An exposed strand beside a helix poses a mixed chemical problem: the strand's backbone needs hydrogen-bond partners, the greasy side chains between the two favor burial, and the charged residues around them need water or a countercharge. That was the site here, on the small ribosomal subunit protein uS10 domain-containing protein of a Thermoprotei archaeon, and the binder was a nanobody. All the structures were predicted by computer, and the outcomes were calculated from their interfaces rather than measured.

Target sequence: MIVIRIQSTVYEDMYTLCSEIADMCKKLGINVKGPIYLPTKVLVLKYRRRKKLKVYRCKMFIECNESEFRRLLKTIEIPKTIRMEITVTRASHRESTH

Starting nanobody: QVQLVESGGGLVQAGDSLRLSCAASGRISGIKNMAWFRQAPGKEREFVAAITLNGDIFYYADSVRGRFTISKDNAKNTVNLRMNSLKSEDTAIYYCAALKDSILLLSIYDEDLWYWGQGTQVTVSS

Computed backbone of the complex, before any changes:
Amino acid sequence: MIVIRIQSTVYEDMYTLCSEIADMCKKLGINVKGPIYLPTKVLVLKYRRRKKLKVYRCKMFIECNESEFRRLLKTIEIPKTIRMEITVTRASHRESTH
Amino acid sequence: QVQLVESGGGLVQAGDSLRLSCAASGRISGIKNMAWFRQAPGKEREFVAAITLNGDIFYYADSVRGRFTISKDNAKNTVNLRMNSLKSEDTAIYYCAALKDSILLLSIYDEDLWYWGQGTQVTVSS
């Protein structure tokens, strides 16, 4: 299982990417939980207090094999405003004797 | 040939921070990912963190997420690992690694896919 966290300062970029990933997972028969849209993070610039930066966030839990994950990454386009974090869970994939 | 040179290891106390650096040189054309792995005495090598060199995808092992931050310097083909809130369990030899293909999340432990550095020792005493 992996956890994908997506954030962007552009709401539509975050929302569209999360929807595309979820839709692709459904098409591929990949088990997905989410998108879960997290509270918007508001950053206030230290010296410019009137300027606020909103960061829109979501996360998804995906159960996939290597082939499915590679297909998923190759079929999506990640906008430059996106920061994507993937958490790798220690699974039974280490040092297999295949 | 890809040469990877790690630096920044050392002896620190639990709770301290440390910054590792890895410089890639040689035939670096086509490197798409750089990563950090670690190996503690008597344990198998384990994945720590990785970053795509042309995008904003960051990968972390569950055991280090929130404490470690991987970053890159595009101008220098250098990847850094900032390690905060260090624990004795973080004691290991840390290896820089490079991959000329997309990260294969579930086969990230296939050592034959990576080019490896020589490693740098990090020791966390309590």
């Amino acid at each position: 299982m992996i956890v994908i966290r997506i954030q962007s300062t552009v709401y539509e970029d975050m929302y569209t990417l999360c929807s595309e990933i979820a839709d692709m997972c459904k098409k591929l028969g990949i088990n997905v939980k989410g998108p879960i849209y997290l509270p918007t993070k508001v950053l206030v610039l230290k010296y410019r207090r009137r300027k606020k930066l909103k960061v829109y966030r979501c996360k998804m839990f995906i159960e996939c094999n290597e082939s499915e994950f590679r297909r998923l990454l190759k079929t999506i386009e990640i906008p430059k405003t996106i920061r994507m974090e993937i958490t790798v869970t220690r699974a039974s994939h280490r040092e297999s004797t295949h | 040939q890809v040469q990877l040179v790690e630096s920044g290891g050392g002896l620190v106390q639990a709770g301290d921070s440390l910054r590792l650096s890895c410089a890639a040189s040689g035939r670096i054309s086509g490197i798409k990912n750089m990563a950090w792995f670690r190996q503690a005495p008597g344990k198998e090598r384990e994945f720590v963190a990785a970053i795509t060199l042309n995008g904003d995808i960051f990968y972390y092992a569950d055991s280090v997420r929130g404490r470690f931050t991987i970053s890159k310097d595009n101008a220098k083909n250098t990847v850094n690992l900032r390690m905060n809130s260090l624990k004795s369990e973080d004691t290991a030899i840390y290896y820089c690694a490079a991959l000329k293909d997309s990260i294969l999340l579930l086969s990230i432990y296939d050592e034959d896919l990576w080019y490896w550095g020589q490693g740098t020792q990090v020791t966390v005493s309590s």

Numbering runs sequentially along each chain, with no antibody scheme. At the start, binder residues 56 to 62, spanning CDR2 and the adjoining framework, paired backbone to backbone with the target strand at Met84, Ile86 and Val88. The binder's CDR3 lay against the target helix carrying Glu66, Phe69 and Arg70. Every mutation below was in the binder.

The first trial was Leu105→Tyr in CDR3, where the leucine had rested against the target's Phe69 and Val88. The mutation was predicted to boost binding, and the variant became the current lead. The tyrosine lay against target Glu66, which also gained a hydrogen bond from the binder's Ser107 backbone. A large ring with a polar tip may have suited this boundary between greasy and charged surface.

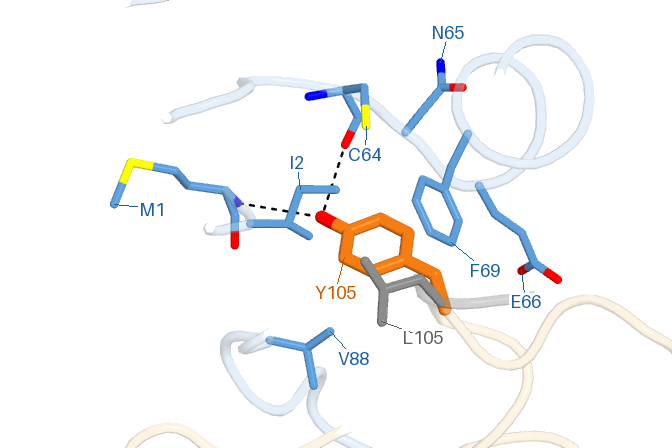
Leu105→Tyr near target Glu66, Phe69 and Val88, with the old side chain gray, the new one orange and target residues blue. Throughout, dashed lines are the polar contacts of just the one model drawn; only those that persist from model to model count as bonds in the text.

Ile103→Arg + Leu106→Val changed CDR3 residues that had touched the target helix, the isoleucine at Arg70 and Leu73 and the leucine at Glu66. The pair was computed to be unfavorable. Arg103 found no stable partner, Val106 only grazed the helix, and the bond from Ser107 disappeared. A positive charge near target Arg70 and a shorter reach at 106 were both plausible causes.

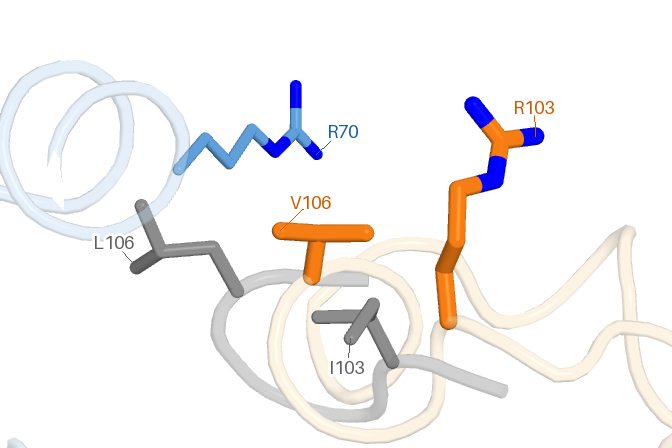
Ile103→Arg + Leu106→Val near target Arg70, with the earlier binder overlaid on the new pose.

Next came Phe58→Ala + Leu106→Pro. In CDR2, Phe58 had leaned on target Arg83 while its backbone bonded to Met84 and Ile86; Leu106 had touched Glu66. By the model, this variant was less likely to bind. Ala58 kept the strand pairing but lost Arg83, and Pro106 scarcely reached the helix. The binder's Ile108 picked up target Val88, but the Ser107 bond was lost. Proline, short and lacking a backbone NH, may have fitted poorly at 106, though the alanine could have contributed.

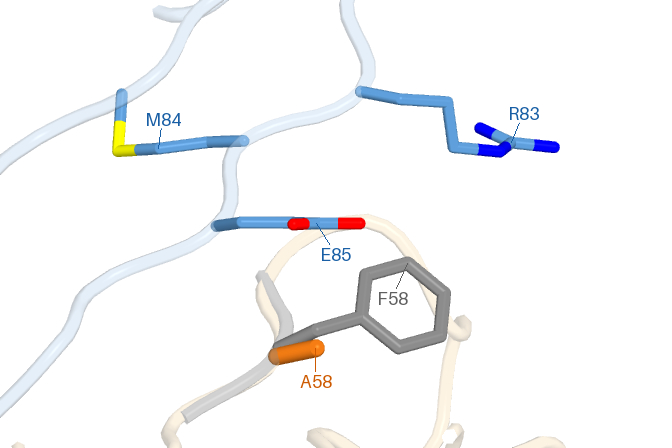
Phe58→Ala beside target Arg83, Met84 and Glu85.

Phe58→Thr + Leu104→Pro replaced the same phenylalanine over target Arg83, along with a CDR3 leucine that had no consistent contact in the current lead. The result was computed to be favorable, and both mutations were carried forward. Thr58 preserved the pairing and added a hydrogen bond to the target's Met84 backbone, while Pro104 just brushed Glu66 and Arg70. Threonine favors strands and proline stiffens loops, so either could have helped.

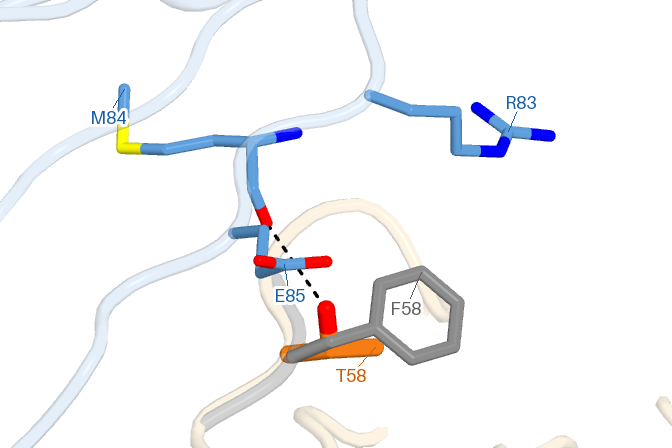
Phe58→Thr beside target Arg83, Met84 and Glu85.

Tyr105→Gly + Leu106→Ser followed. In the updated lead, Tyr105 touched target Ile2, Cys64, Phe69 and Val88 and made hydrogen bonds to Met1 and Glu66, while Leu106 lay against Asn65 and Glu66, bonding to the latter through its backbone. Predicted binding was greatly diminished. Neither new residue held a contact, and the nanobody adopted a different pose. Removing both bulky side chains probably left this part of the loop without an anchor.

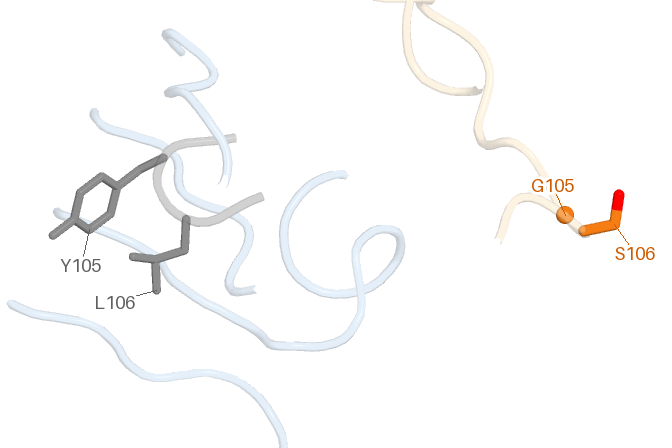
Tyr105→Gly + Leu106→Ser, with the earlier binder overlaid on the new pose and no target residue near enough to draw.

In Ile57→Val + Asp112→Pro, the CDR2 isoleucine had nestled against target Ile78, Met84 and Ile86, whereas the CDR3 aspartate had no lasting contact. The model made this variant more likely to bind, and it became the current lead. Val57 kept Met84 and Ile86 but gave up Ile78, and the binder's Tyr59 now reached target Leu73. Pro112 stayed off the target. The smaller valine may have allowed a closer fit, or the proline may have shaped the loop; the trial could not separate them.

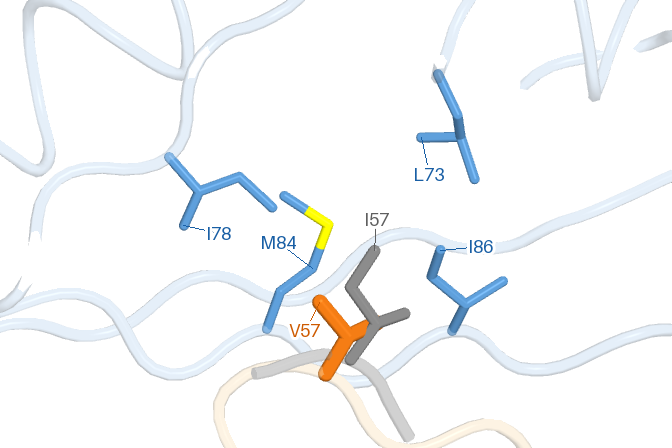
Ile57→Val among target Leu73, Ile78, Met84 and Ile86.

Ile103→Glu + Leu106→Phe altered residues that were by now well seated. Ile103 touched target Phe69, Arg70, Leu73 and Lys74, with a backbone bond to Arg70, and Leu106 covered Phe69 and Val88, with a backbone bond to Glu66. The combination was computed to be strongly unfavorable. No reliable placement of the binder emerged, so there were no new contacts to interpret. Burying a carboxylate or crowding in a ring might have been responsible.

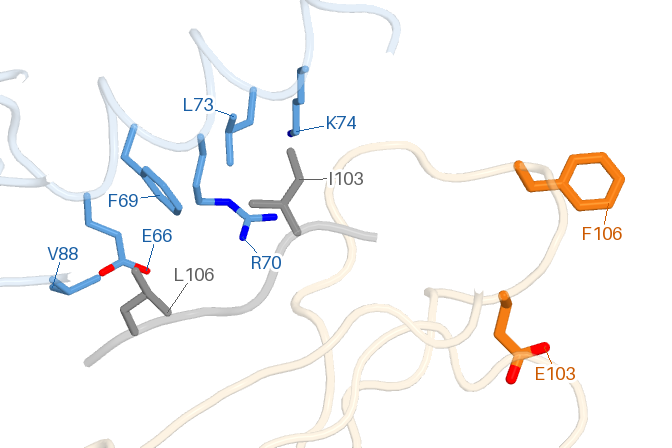
Ile103→Glu + Leu106→Phe overlaid on the lead's pose, near target Glu66, Phe69, Arg70, Leu73, Lys74 and Val88.

Leu106→Phe + Ile108→Asp combined that same change over target Phe69 and Val88 with one at a CDR3 isoleucine lacking any regular contact. This variant was far less likely to bind, by the model. Its position on the target was again uncertain. The aspartate might have been repelled by target Glu66 or disturbed the loop, but no contacts were available to show it.

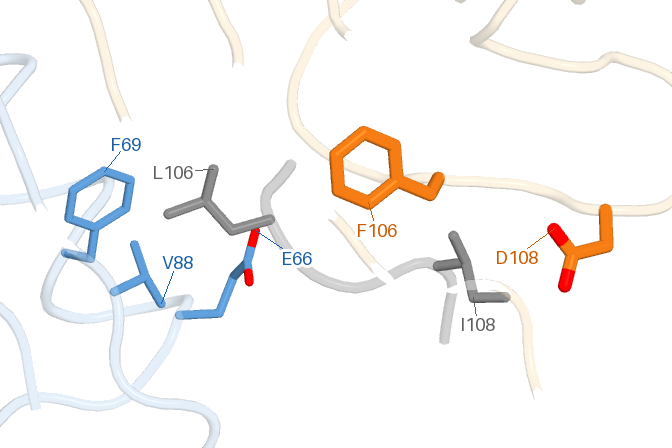
Leu106→Phe + Ile108→Asp overlaid on the lead's pose, near target Glu66, Phe69 and Val88.

Tyr105→Ile was tried alone, on a tyrosine that now rested against target Arg70. It was predicted to diminish binding. Ile105 settled onto target Phe69 and Val88 and bonded to Glu66 through its backbone, while the binder's Leu106 lost Val88. The isoleucine seemed to compete for its neighbor's place rather than add to the interface, consistent with the earlier preference for tyrosine over leucine.

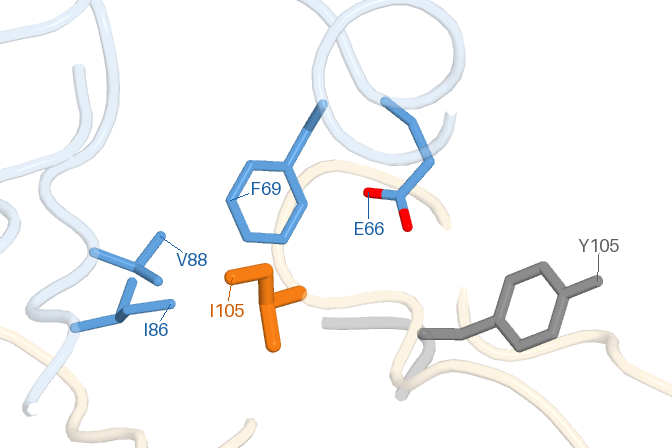
Tyr105→Ile near target Glu66, Phe69, Ile86 and Val88, with the earlier binder overlaid on the new pose.

Leu106→Phe was then made by itself, replacing the leucine that covered target Phe69 and Val88 and bonded to Glu66. Predicted binding was essentially unchanged, and the current lead stayed. Phe106 reproduced those contacts, and the binder's Pro104 gained a backbone bond to target Arg70. The patch apparently accepted either large hydrophobe, which shifted suspicion in the previous pairings onto Glu103 and Asp108.

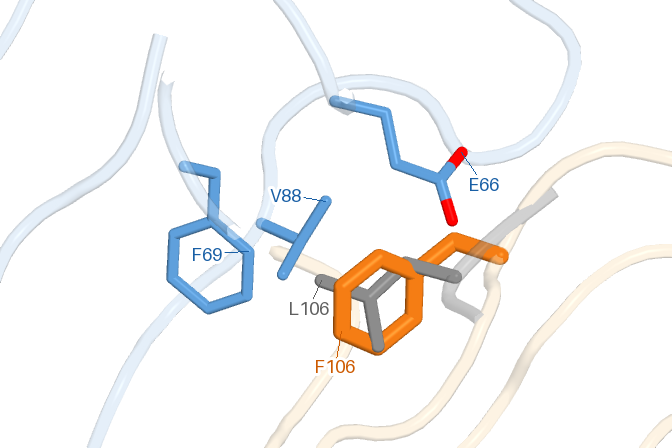
Leu106→Phe beside target Glu66, Phe69 and Val88.

Asp56→Val + Pro104→Asp involved both loops. Asp56 had paired with target Met84 through its backbone, and Pro104 had skimmed Glu66, Phe69 and Arg70. The model predicted a steep drop in binding. Val56 kept its backbone bond, and Asp104 only brushed target Leu73. Elsewhere, the binder's Tyr59 lost Leu73, and Asp101 and Ile103 lost their salt bridge and backbone bond to target Arg70. Those losses suggested a rearranged CDR3, though a cost from the valine could not be excluded.

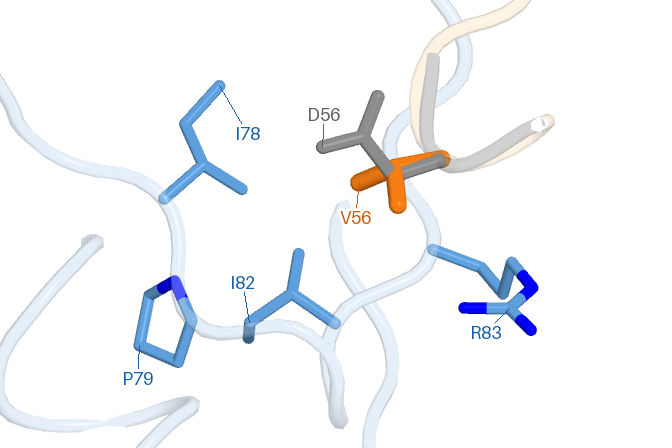
Asp56→Val near target Ile78, Pro79, Ile82 and Arg83.

Asp101→Leu + Leu106→Phe replaced the CDR3 aspartate that formed the salt bridge with target Arg70, plus the leucine over Phe69 and Val88. Together they were computed to be highly unfavorable, and the complex could not be modelled with confidence. Since Phe106 alone had been tolerated, losing the countercharge to Arg70 was the likelier cause.

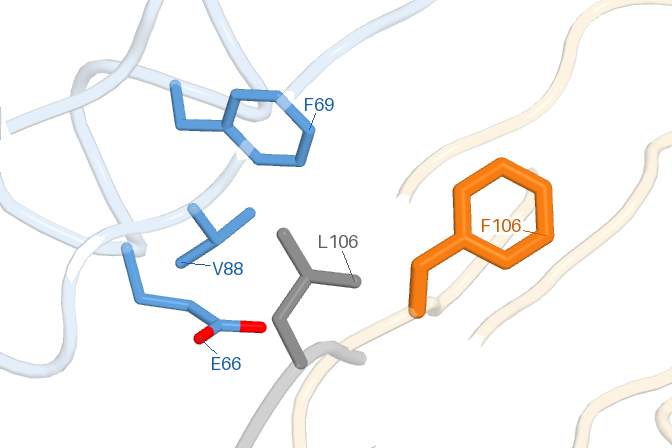
Leu106→Phe overlaid on the lead's pose, near target Glu66, Phe69 and Val88.

Asp101→Ser + Ile103→Glu changed the same salt-bridging aspartate and the isoleucine lying across target Phe69, Arg70, Leu73 and Lys74. The variant came out much less likely to bind in the model. Ser101 made no sustained contact, and Glu103 retained only Lys74. The binder's Tyr109 gained target Glu66, but Tyr59, Tyr105 and Leu106 each lost an interaction with the helix. An acid at 103 apparently replaced neither the one at 101 nor the isoleucine's nonpolar surface.

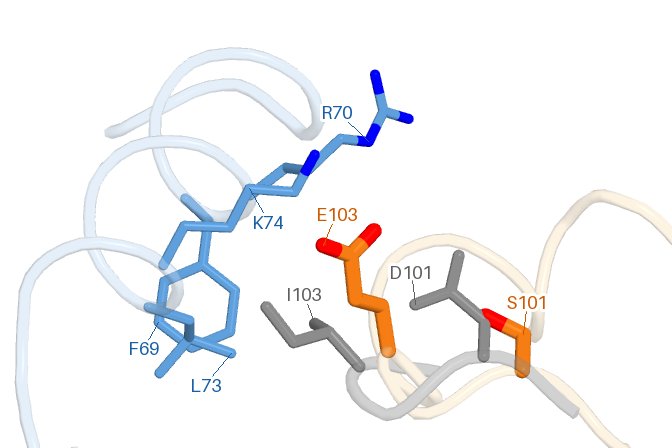
Asp101→Ser + Ile103→Glu near target Phe69, Arg70, Leu73 and Lys74.

For Tyr105→Phe + Ser107→Met, the tyrosine had leaned on target Arg70, and the serine had only fleetingly met Glu66 and Arg90. The computed effect was neutral, so neither mutation was kept. Phe105 touched target Glu66 and Arg70. Met107 spread over Asn65, Glu66, Phe69 and Val88, with backbone bonds to Glu66 and Arg90, and the binder's Ile108 also engaged Glu66. The tyrosine hydroxyl looked dispensable in this setting, but the contacts did not explain why so much extra interaction brought no gain.

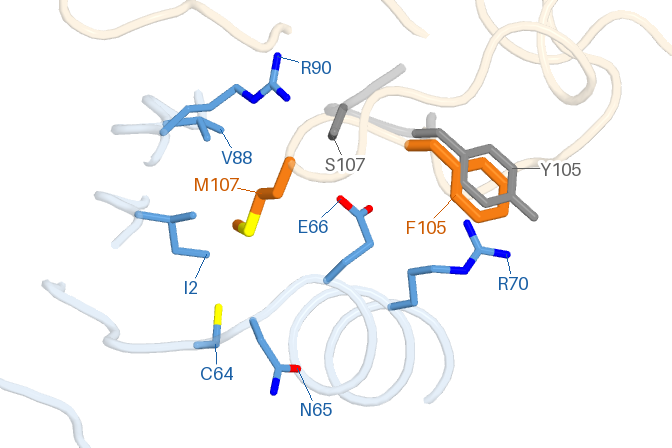
Tyr105→Phe + Ser107→Met near target Asn65, Glu66, Arg70, Val88 and Arg90.

Ile103→Glu on its own replaced the side chain spanning target Phe69, Arg70, Leu73 and Lys74. It was predicted to diminish binding severely, and no dependable pose was found. This mutation was therefore enough to account for the large drops in the pairs containing it. Despite the basic residues nearby, the spot probably needed a hydrophobe to cover Phe69, Leu73 and the aliphatic stems of Arg70 and Lys74.

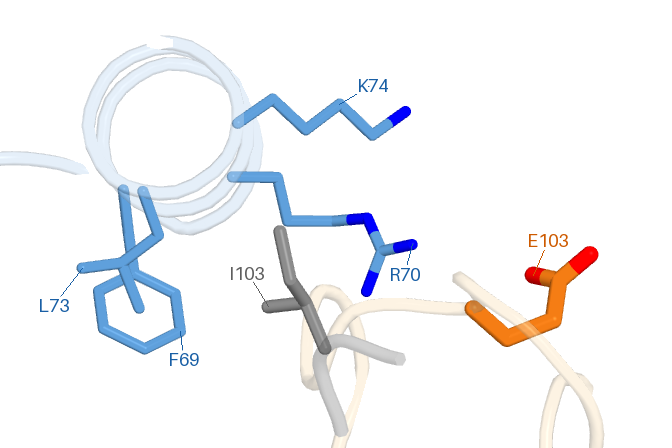
Ile103→Glu overlaid on the lead's pose, near target Phe69, Arg70, Leu73 and Lys74.

Asp56→Thr changed the CDR2 residue whose backbone paired with target Met84. By the model, the variant was about as likely to bind as the current lead, which was retained. Thr56 kept the pairing, while the binder's Pro104 gained a backbone bond to target Arg70 and Leu106 lost Val88. The charge at 56 seemed unnecessary, as expected for a contact made through the main chain.

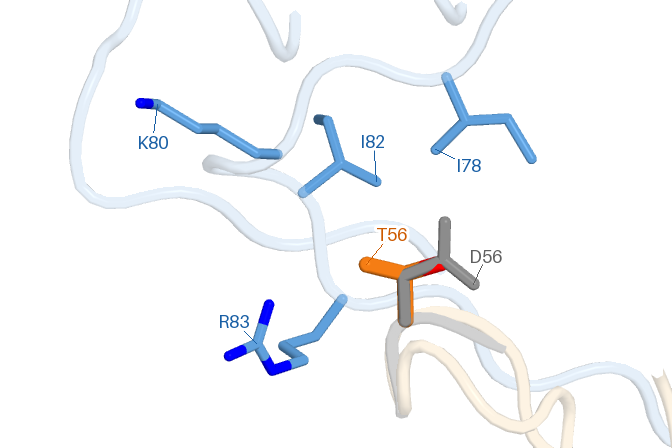
Asp56→Thr near target Ile78, Lys80, Ile82 and Arg83.

The best design overall carried Ile57→Val + Phe58→Thr + Leu104→Pro + Tyr at 105 in place of Leu + Asp112→Pro. It had a confidently modelled interface and was predicted to be far more likely to bind than the starting nanobody.

Final nanobody: QVQLVESGGGLVQAGDSLRLSCAASGRISGIKNMAWFRQAPGKEREFVAAITLNGDVTYYADSVRGRFTISKDNAKNTVNLRMNSLKSEDTAIYYCAALKDSIPYLSIYDEPLWYWGQGTQVTVSS

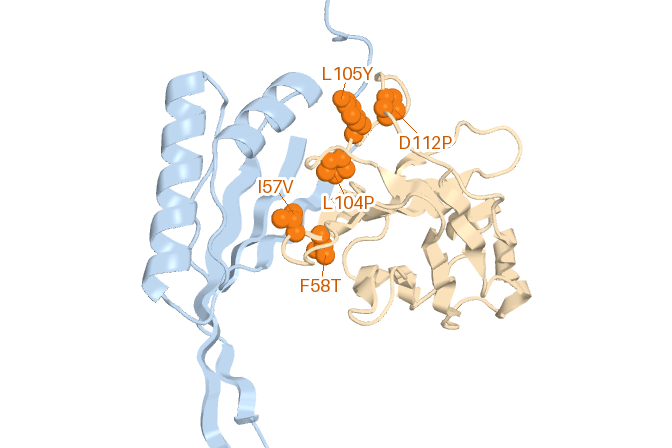
The whole final complex, with the target pale blue, the binder pale orange and the side chains that differ from the start as orange spheres.

Along the target strand, the predictions favored backbone pairing from binder positions 56, 58, 60 and 62 to target Met84, Ile86 and Val88. Position 56 accepted Asp or Thr, and Val57 and Thr58 served well, although each arrived with a proline elsewhere. The binder's Tyr59 covered target Phe69, Leu73 and Ile86, and its Arg65 formed a salt bridge with target Glu85, but neither was varied.

Along the target helix, the predictions favored an acid at binder position 101 facing target Arg70, a hydrophobe such as Ile at 103, an aromatic ring at 105, and Leu or Phe at 106 over target Phe69 and Val88. They argued against charge at 103, most clearly glutamate. With less certainty, because these changes came in pairs, they also argued against removing the acid at 101, adding one at 104 or 108, or shrinking the side chain at 106.